# Nanobody substitutions against a bacterial stress-response A/B barrel domain-containing protein

Target sequence: MLDHYVMFKLKAEYKKDLGEIVKQLKQLQKDVPAIKYSEVLVDQLHGPNSFDVMFHIRVANKETFKKDYMLHPKHIPVQKYIEARVCGIADIDVES

Starting nanobody, numbered sequentially along the chain: QVQLQESGGGLVQPGGSLRLSCAASGSISSLNDMGWYRQAPGKQREPVAISFWNVGPAYAEPVKGRFTISRDNAQNKVYLQMNSLKPEDTAVYYCWLFELFSGDESWGQGTQVTVSS

Here is the predicted structure of the unmutated complex.
Amino acid sequence: MLDHYVMFKLKAEYKKDLGEIVKQLKQLQKDVPAIKYSEVLVDQLHGPNSFDVMFHIRVANKETFKKDYMLHPKHIPVQKYIEARVCGIADIDVES
Amino acid sequence: QVQLQESGGGLVQPGGSLRLSCAASGSISSLNDMGWYRQAPGKQREPVAISFWNVGPAYAEPVKGRFTISRDNAQNKVYLQMNSLKPEDTAVYYCWLFELFSGDESWGQGTQVTVSS
Repeated sequence: MLDHYVMFKLKAEYKKDLGEIVKQLKQLQKDVPAIKYSEVLVDQLHGPNSFDVMFHIRVANKETFKKDYMLHPKHIPVQKYIEARVCGIADIDVES
Repeated sequence: QVQLQESGGGLVQPGGSLRLSCAASGSISSLNDMGWYRQAPGKQREPVAISFWNVGPAYAEPVKGRFTISRDNAQNKVYLQMNSLKPEDTAVYYCWLFELFSGDESWGQGTQVTVSS
């Protein structure tokens, strides 16, 4: 299994869009069959080093992640929407 | 504004090969995805192969093993080597670029690939 964890820090002018971002991330579980498990976590403390939202997905392996998630027609618009609105992104990918 | 220029399309027989090229010009962020979409008559434009800035190349299932994307980051060029072409590969192929953070998206004008006996 591959676990993909990504955190996003929104640009100040797009903090109001957090709800829509969460909605789109949750919809990916329904739209992308390769996702075995997902969760969306919203930051509650808002410290100076806090990100705003974390997305976790689990897929079968690295190949599935690239072919069936990253390139998926439902994922690419979500990626573009979010990446236009962030000033920071961090991720970690763990295969088990 | 980023400009994308494709080349290398044409007419080829089934089983043949073509190499598409795309050059990006203008002011371009170093953090970008580049790749290829295609659109067959009566169909929606679909991704074919994308070189993602963080995870590298990804291929749509119909082209996996036959197409290879490669990238020259110094010149902001992307290539698509298309081998073992099939009539189903007939489409207009579009170069695509997306810049992280700015959210700027750019498309080429398209190059026709026709696979016919």

All structures and outcomes here are computed predictions, untested by experiment.

## Round 1: Ala58Gly and Phe98Glu

Would Ala58Gly with Phe98Glu be expected to raise or lower binding relative to the starting nanobody?

Prediction: Lower it sharply, most likely. In the starting design, Ala58 in CDR2 rests against the target's Lys66 and Leu71, and Phe98 in CDR3 against its Lys80. The variant cannot be placed reliably. Both substitutions remove nonpolar surface, and although glutamate could pair with Lys80, it might also repel the target's Glu83. The starting nanobody remains the working design.

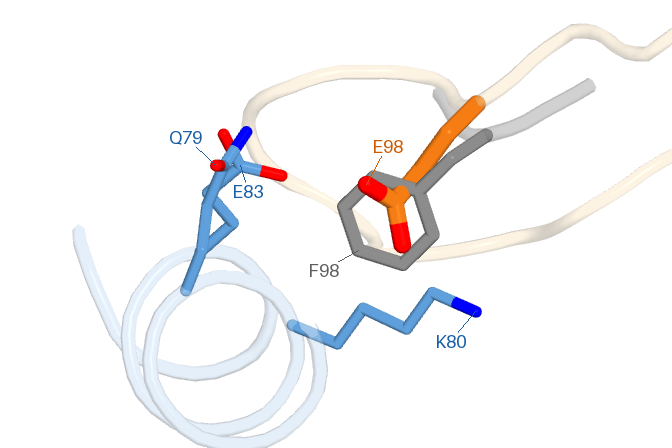
Phe98Glu near the target's Gln79, Lys80 and Glu83, with the old side chain gray, the new one orange and target residues blue. Here and below, any dashes link polar atoms that lie close in one sampled model; the text follows the consensus of the predictions, so the two can differ.

## Round 2: Val55Ile and Phe98Trp

Does the variant with Val55Ile and Phe98Trp outperform the working design in binding?

Prediction: Yes, it does. In CDR2, Ile55 keeps valine's contact with the target's Met70 and backbone hydrogen bond to Lys66, and also reaches Phe65. Trp98 still lies against the target's Lys80, but adds packing and a hydrogen bond with Glu83, plausibly through the ring NH that phenylalanine lacks. Either gain could matter, and both substitutions are carried forward.

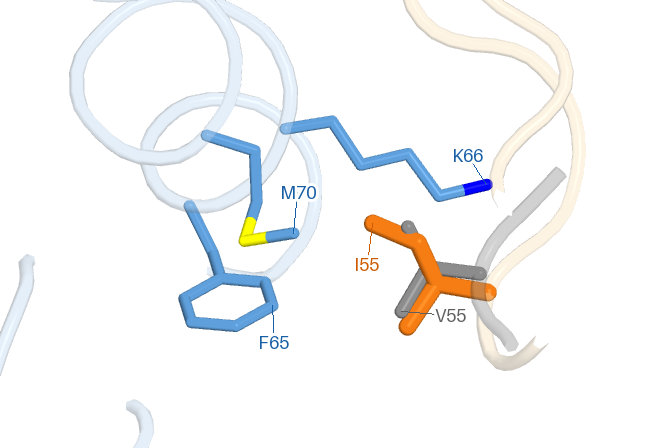
Val55Ile beside the target's Phe65, Lys66 and Met70.

## Round 3: Ile55Phe and Leu100Phe

Do Ile55Phe and Leu100Phe hurt or help binding?

Prediction: They hurt badly. The binder's Ile55 sits against the target's Phe65 and Met70, while Leu100 in CDR3 leans on its Glu83. With phenylalanine at both, no dependable binding position emerges. A rigid ring may be too bulky for either site, and the pair is dropped.

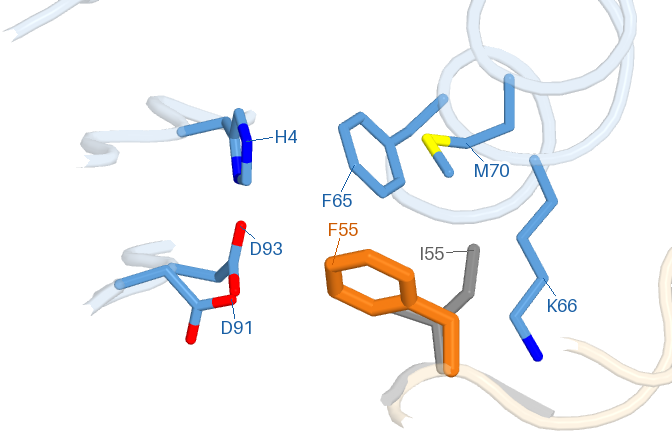
Ile55Phe among target residues including Phe65, Lys66 and Met70.

## Round 4: Ala58Gln and Tyr59Val

Do Ala58Gln and Tyr59Val make a better, worse or equivalent binder?

Prediction: A much worse binder. Gln58 meets the target's Lys66 and Leu71 as alanine did, and Val59, like tyrosine, only grazes its Lys67 and Leu71. Elsewhere, the binder's Ile55 loses its backbone hydrogen bond to the target's Lys66, and the binder's Lys64 presses against the target's Lys67, bringing positive charges together. These shifts suggest that CDR2 sits less comfortably. Neither substitution is kept.

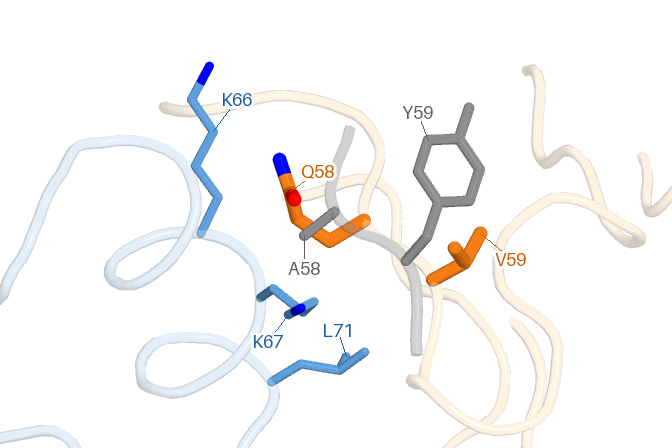
Ala58Gln and Tyr59Val with the target's Lys66, Lys67 and Leu71.

## Round 5: Asp33Val and Phe101Val

Should Asp33Val with Phe101Val raise or lower binding?

Prediction: Lower it greatly, in all likelihood. Asp33 in CDR1 hydrogen-bonds to the target's Gln79 but lies near the like-charged Glu83. Phe101 in CDR3 covers the target's Val86, Cys87, Gly88 and Ile89, while its backbone hydrogen-bonds to Lys11 and to the Glu83 backbone. The variant's placement is uncertain. Valine may be too short to replace that ring, though the change at 33 could contribute. The working design stands.

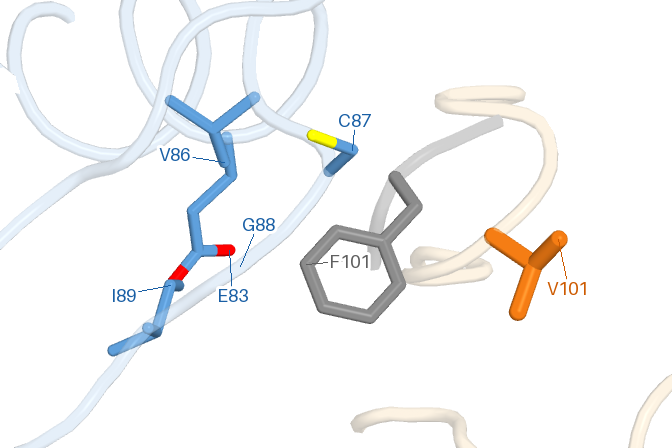
Phe101Val, laid onto the earlier design's pose, with the target's Glu83 and Val86 through Ile89.

## Round 6: Phe52Met and Phe101Trp

Is it correct that Phe52Met with Phe101Trp outperforms the working design?

Prediction: No, it falls far short. Phe52 in CDR2 lies against the target's Met70 and Leu71, and Phe101 spans its Val86 through Ile89. No convincing complex forms with the replacements. Methionine trades a flat ring for a flexible chain, and tryptophan may be too wide to preserve the backbone hydrogen bonds at 101. Both are set aside.

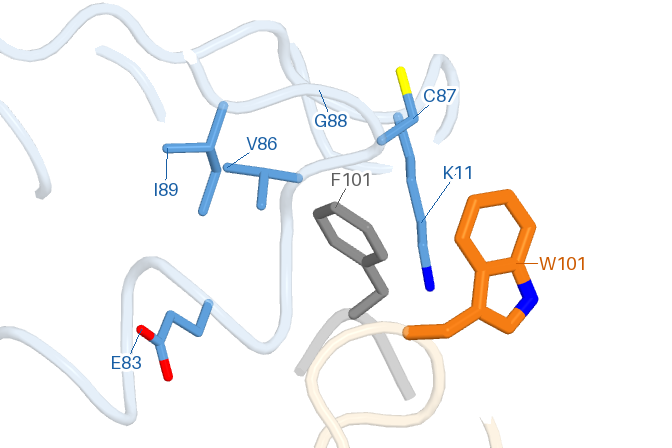
Phe101Trp with the target's Lys11, Glu83 and Val86 through Ile89.

## Round 7: Trp53Asn and Trp98Gln

Is binding hurt or helped by Trp53Asn and Trp98Gln?

Prediction: Hurt, severely. Trp53 in CDR2 only brushes the target's Glu83, whereas Trp98 hydrogen-bonds to it and lies along Lys80. Without them, the nanobody finds no clear seat. Amides can donate hydrogen bonds but offer little nonpolar surface, so lost ring packing is a plausible cause. Both tryptophans stay.

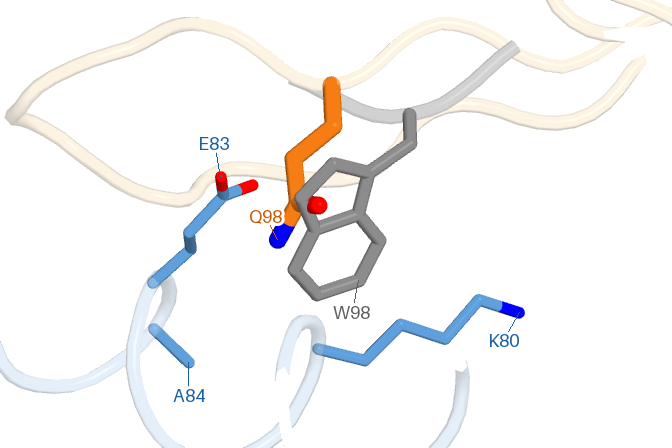
Trp98Gln near the target's Lys80, Glu83 and Ala84.

## Round 8: Trp98Phe and Gly103Tyr

How do Trp98Phe and Gly103Tyr leave the binder: better, worse or equivalent?

Prediction: Far worse. Phenylalanine cannot make Trp98's hydrogen bond to the target's Glu83, and tyrosine adds bulk where Gly103 in CDR3 skims the target's Ala84. The resulting arrangement is unreliable. Since the starting design docks with Phe98, suspicion falls on crowding or lost loop flexibility at 103, though that substitution is not tested alone. The pair is discarded.

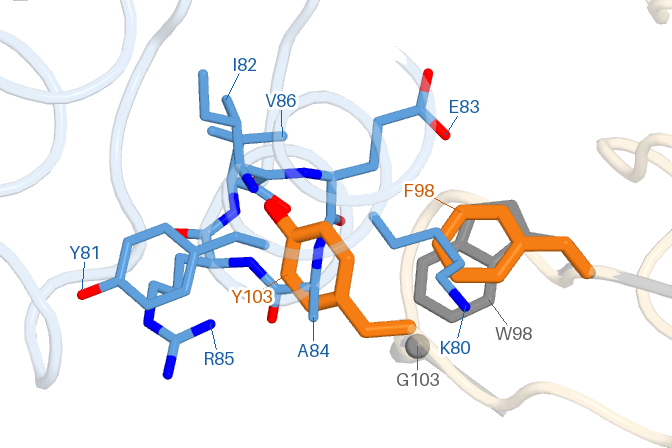
Gly103Tyr and Trp98Phe, laid onto the earlier design's pose, beside the target's Lys80 through Val86.

## Round 9: Trp98Lys and Leu100Met

Would Trp98Lys with Leu100Met be expected to raise or lower binding?

Prediction: Most likely lower it a great deal. The binder's Trp98 and Leu100 both lean on the target's Glu83, and their replacements yield no trustworthy complex. Lysine might attract Glu83, but it gives up the ring and brings positive charge near the target's Lys80. Methionine's share is unclear. The working design is unchanged.

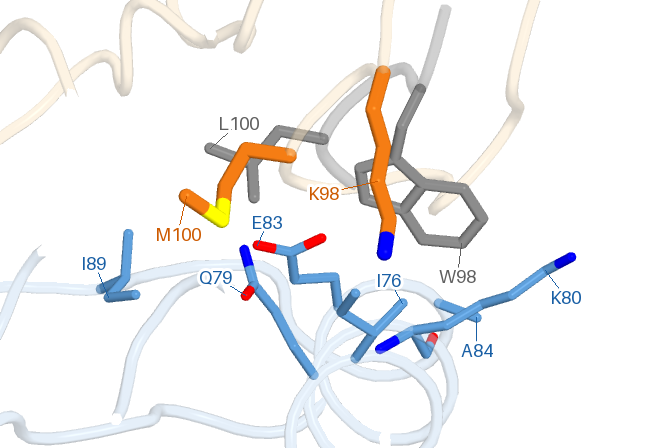
Trp98Lys and Leu100Met near target residues including Lys80, Glu83 and Ile89.

## Round 10: Pro57Asp, Phe101Leu and Glu105Thr

Does combining Pro57Asp, Phe101Leu and Glu105Thr outperform the working design?

Prediction: No, it underperforms by a wide margin. Pro57 in CDR2 lightly touches the target's Lys66, Phe101 covers its Val86 through Ile89, and Glu105 in CDR3 forms a salt bridge with its Lys80. The variant has no well-defined position. It gives up a backbone constraint, an aromatic face and a charge pair at once, any of which could be responsible. None of the substitutions is retained.

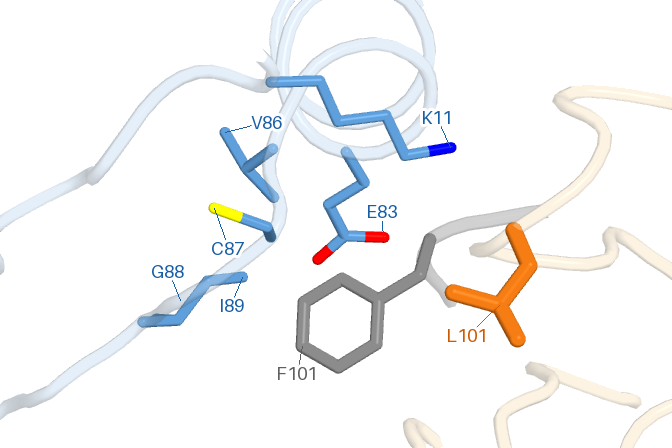
Phe101Leu with the target's Lys11, Glu83 and Val86 through Ile89.

## Round 11: Phe52Trp, Ile55Leu and Trp98Glu

Do Phe52Trp, Ile55Leu and Trp98Glu hurt or help binding?

Prediction: They hurt considerably. The binder's Phe52 and Ile55 share the target's Met70, and Trp98 hydrogen-bonds to its Glu83. The altered nanobody cannot be docked with any assurance. Reshaping both CDR2 side chains may spoil their fit, while glutamate replaces a hydrogen-bond donor with a charge likely to repel Glu83. All three are dropped.

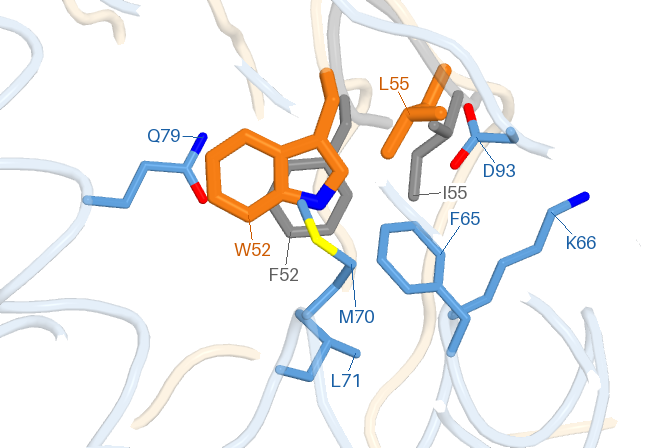
Ile55Leu and Phe52Trp near target residues including Phe65, Met70 and Leu71.

## Round 12: Ile50Arg and Pro57Leu

Is the binder better, worse or equivalent with Ile50Arg and Pro57Leu?

Prediction: Much worse. Ile50 in CDR2 makes a hydrophobic contact with the target's Leu71, and Pro57 sits at the edge of its Lys66. How the variant would bind is unresolved. Arginine may put a charge where water cannot easily reach it, and losing proline may loosen the loop. The working design holds.

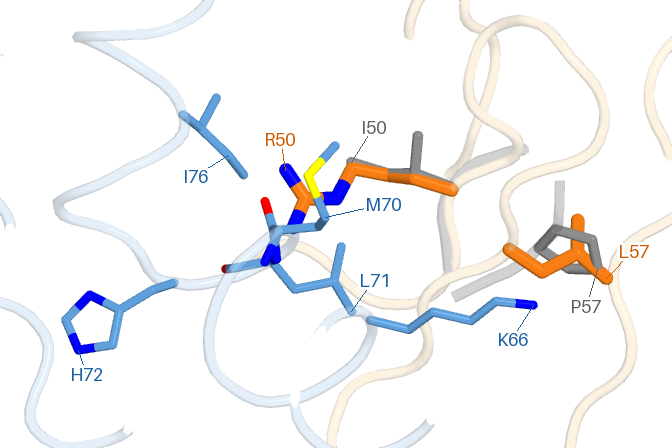
Ile50Arg and Pro57Leu, laid onto the earlier design's pose, near target residues including Lys66, Met70 and Leu71.

## Round 13: Asp33Ser, Asn54Arg and Phe101Tyr

Should Asp33Ser, Asn54Arg and Phe101Tyr together raise or lower binding?

Prediction: Raise it, most likely. Ser33 makes no lasting target contact, giving up the hydrogen bond to Gln79 but removing a negative charge near Glu83. In CDR2, Arg54 replaces asparagine's hydrogen bond to the target's Asp91 with packing and a salt bridge. Tyr101 keeps the backbone hydrogen bonds and covers the target's Val86 through Gly88, though no longer Ile89.

The binder's Phe52 also reaches the target's Gln79, and its Trp53 gains a hydrogen bond to Glu83. Relief of charge repulsion may help, but the credit cannot be divided. All three substitutions join the working design.

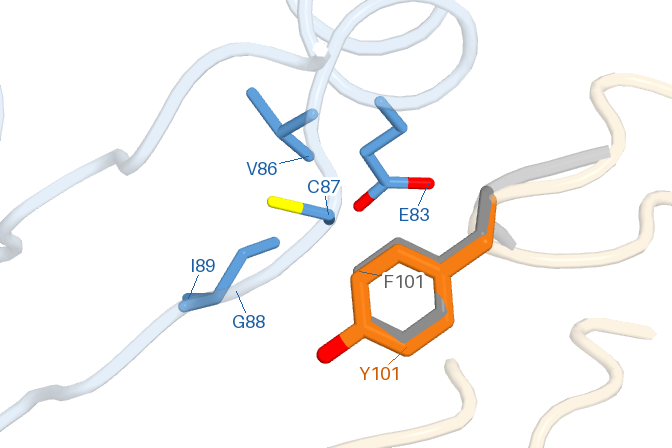
Phe101Tyr with the target's Glu83 and Val86 through Ile89.

## Round 14: Trp96Tyr and Tyr101Ile

Is it correct that Trp96Tyr with Tyr101Ile outperforms the working design?

Prediction: No, it does far worse. Trp96 in CDR3 has only slight contact with the target's Lys80, while Tyr101 lies across its Val86 through Gly88. The variant settles into no credible position. Like valine and leucine, isoleucine may be a poor substitute for the ring at 101, although Trp96 could also support the loop. Neither change is kept.

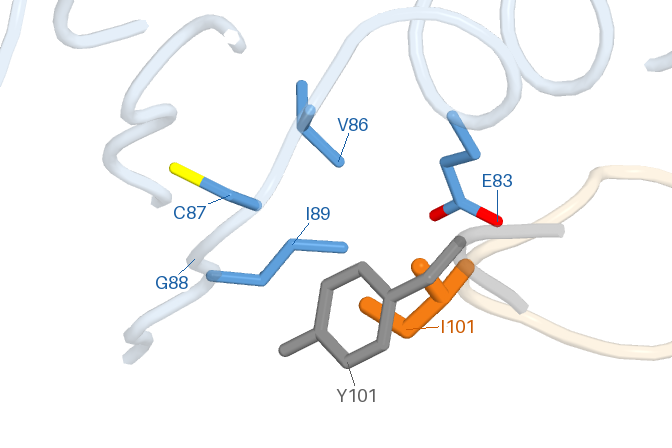
Tyr101Ile with the target's Glu83 and Val86 through Ile89.

## Round 15: Arg54Ser and Asp104Ser

Do Arg54Ser and Asp104Ser hurt or help binding?

Prediction: They help. Ser54 gives up the salt bridge to the target's Asp91 and merely grazes its Met70. Position 104 in CDR3 has no persistent target contact before or after. The binder's Trp53 now nestles against the target's Glu83, but the contacts do not fully explain the gain. The Arg54 salt bridge appears dispensable, and both serines are carried forward.

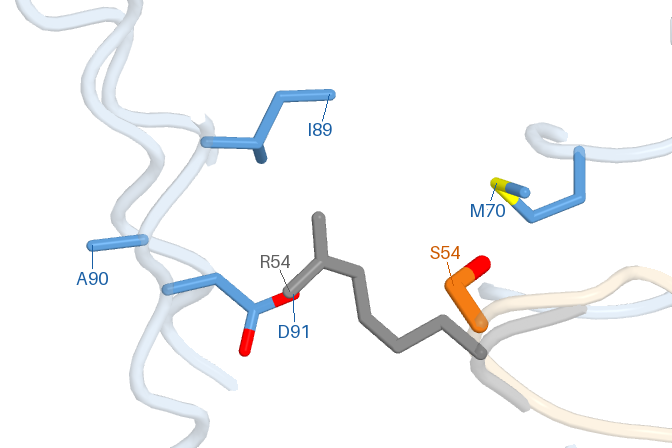
Arg54Ser near the target's Met70, Ile89, Ala90 and Asp91.

## Round 16: Ser54Ile, Pro57His and Glu105Arg

Do Ser54Ile, Pro57His and Glu105Arg give a better, worse or equivalent binder?

Prediction: A far worse one. The binder's Ser54 and Pro57 make only glancing contact with the target's Met70 and Lys66, respectively, but Glu105 pairs with its Lys80. No reliable complex is found. Turning that attraction into repulsion is a plausible cause, though the CDR2 substitutions may add to it. The working design stays.

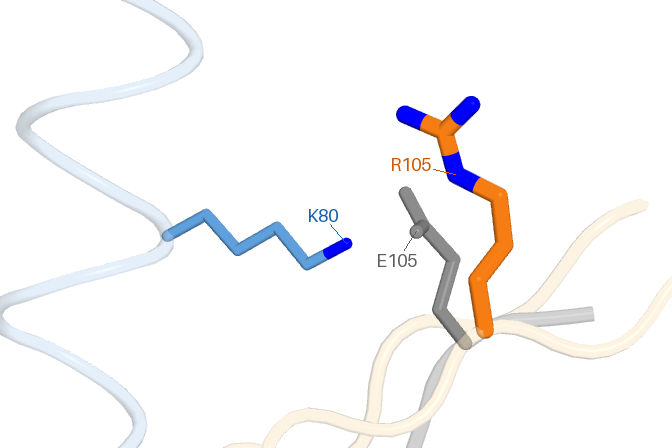
Glu105Arg beside the target's Lys80.

## Round 17: Leu100Tyr and Gly103Ser

Would Leu100Tyr with Gly103Ser be expected to raise or lower binding?

Prediction: Lower it markedly, most likely. The binder's Leu100 rests on the target's Glu83, and Gly103 passes close to its Ala84. With both enlarged, the nanobody's placement becomes doubtful. CDR3 may lack room here, or may need a backbone shape that glycine adopts easily. Both substitutions are left out.

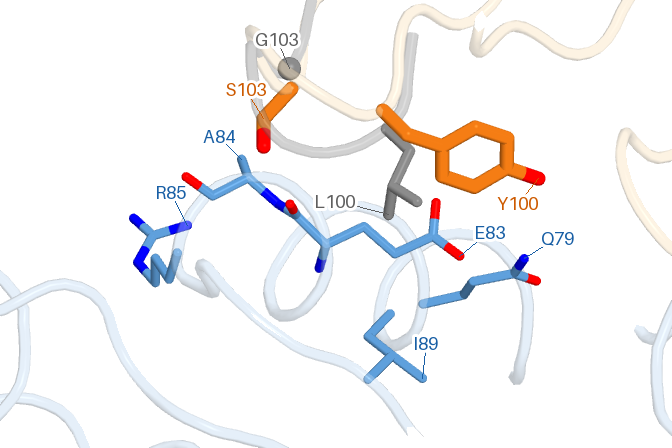
Leu100Tyr and Gly103Ser, laid onto the earlier design's pose, near target residues including Glu83, Ala84 and Ile89.

## The resulting design

The best design is the one from round 15, carrying Asp33Ser, Asn54Ser, Val55Ile, Phe98Trp, Phe101Tyr and Asp104Ser. It is predicted to bind far better than the starting nanobody, with a confidently modelled interface.

Final sequence: QVQLQESGGGLVQPGGSLRLSCAASGSISSLNSMGWYRQAPGKQREPVAISFWSIGPAYAEPVKGRFTISRDNAQNKVYLQMNSLKPEDTAVYYCWLWELYSGSESWGQGTQVTVSS

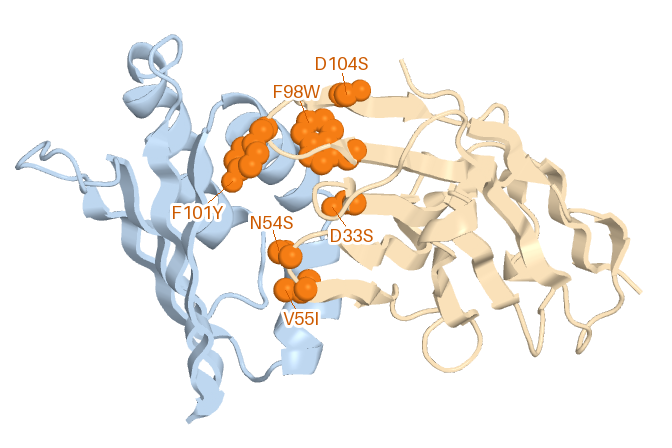
The whole final complex, with the target pale blue, the binder pale orange and side chains that differ from the start as orange spheres.

## What this target wants from a binder

The predictions favor nonpolar side chains against the target's helical patch of Phe65, Lys66, Met70 and Leu71. The binder supplies Ile50, Phe52, a branched Ile55 and a small Ala58. Nearby, its framework Pro47 meets the target's Ile76, and its Glu61 and Lys64 form salt bridges with the target's Lys67 and Glu63, respectively.

Around the target's Lys80 and Glu83, they favor rings that both pack and donate hydrogen bonds, as the binder's Trp53 and Trp98 do, together with Leu100 and an acidic Glu105 facing Lys80. Binder position 101 appears to suit tyrosine or phenylalanine, with the ring over the target's Val86 and Cys87 and the backbone hydrogen-bonded to Lys11 and Glu83. Serine serves at binder positions 33, 54 and 104.

The predictions disfavor variants with charged or amide side chains at binder position 98, aliphatic residues or tryptophan at 101, rings at 55 or 100, or replacements for Pro57, Gly103 or Glu105. Because every substitution is tested alongside others, these preferences remain inferences from combinations.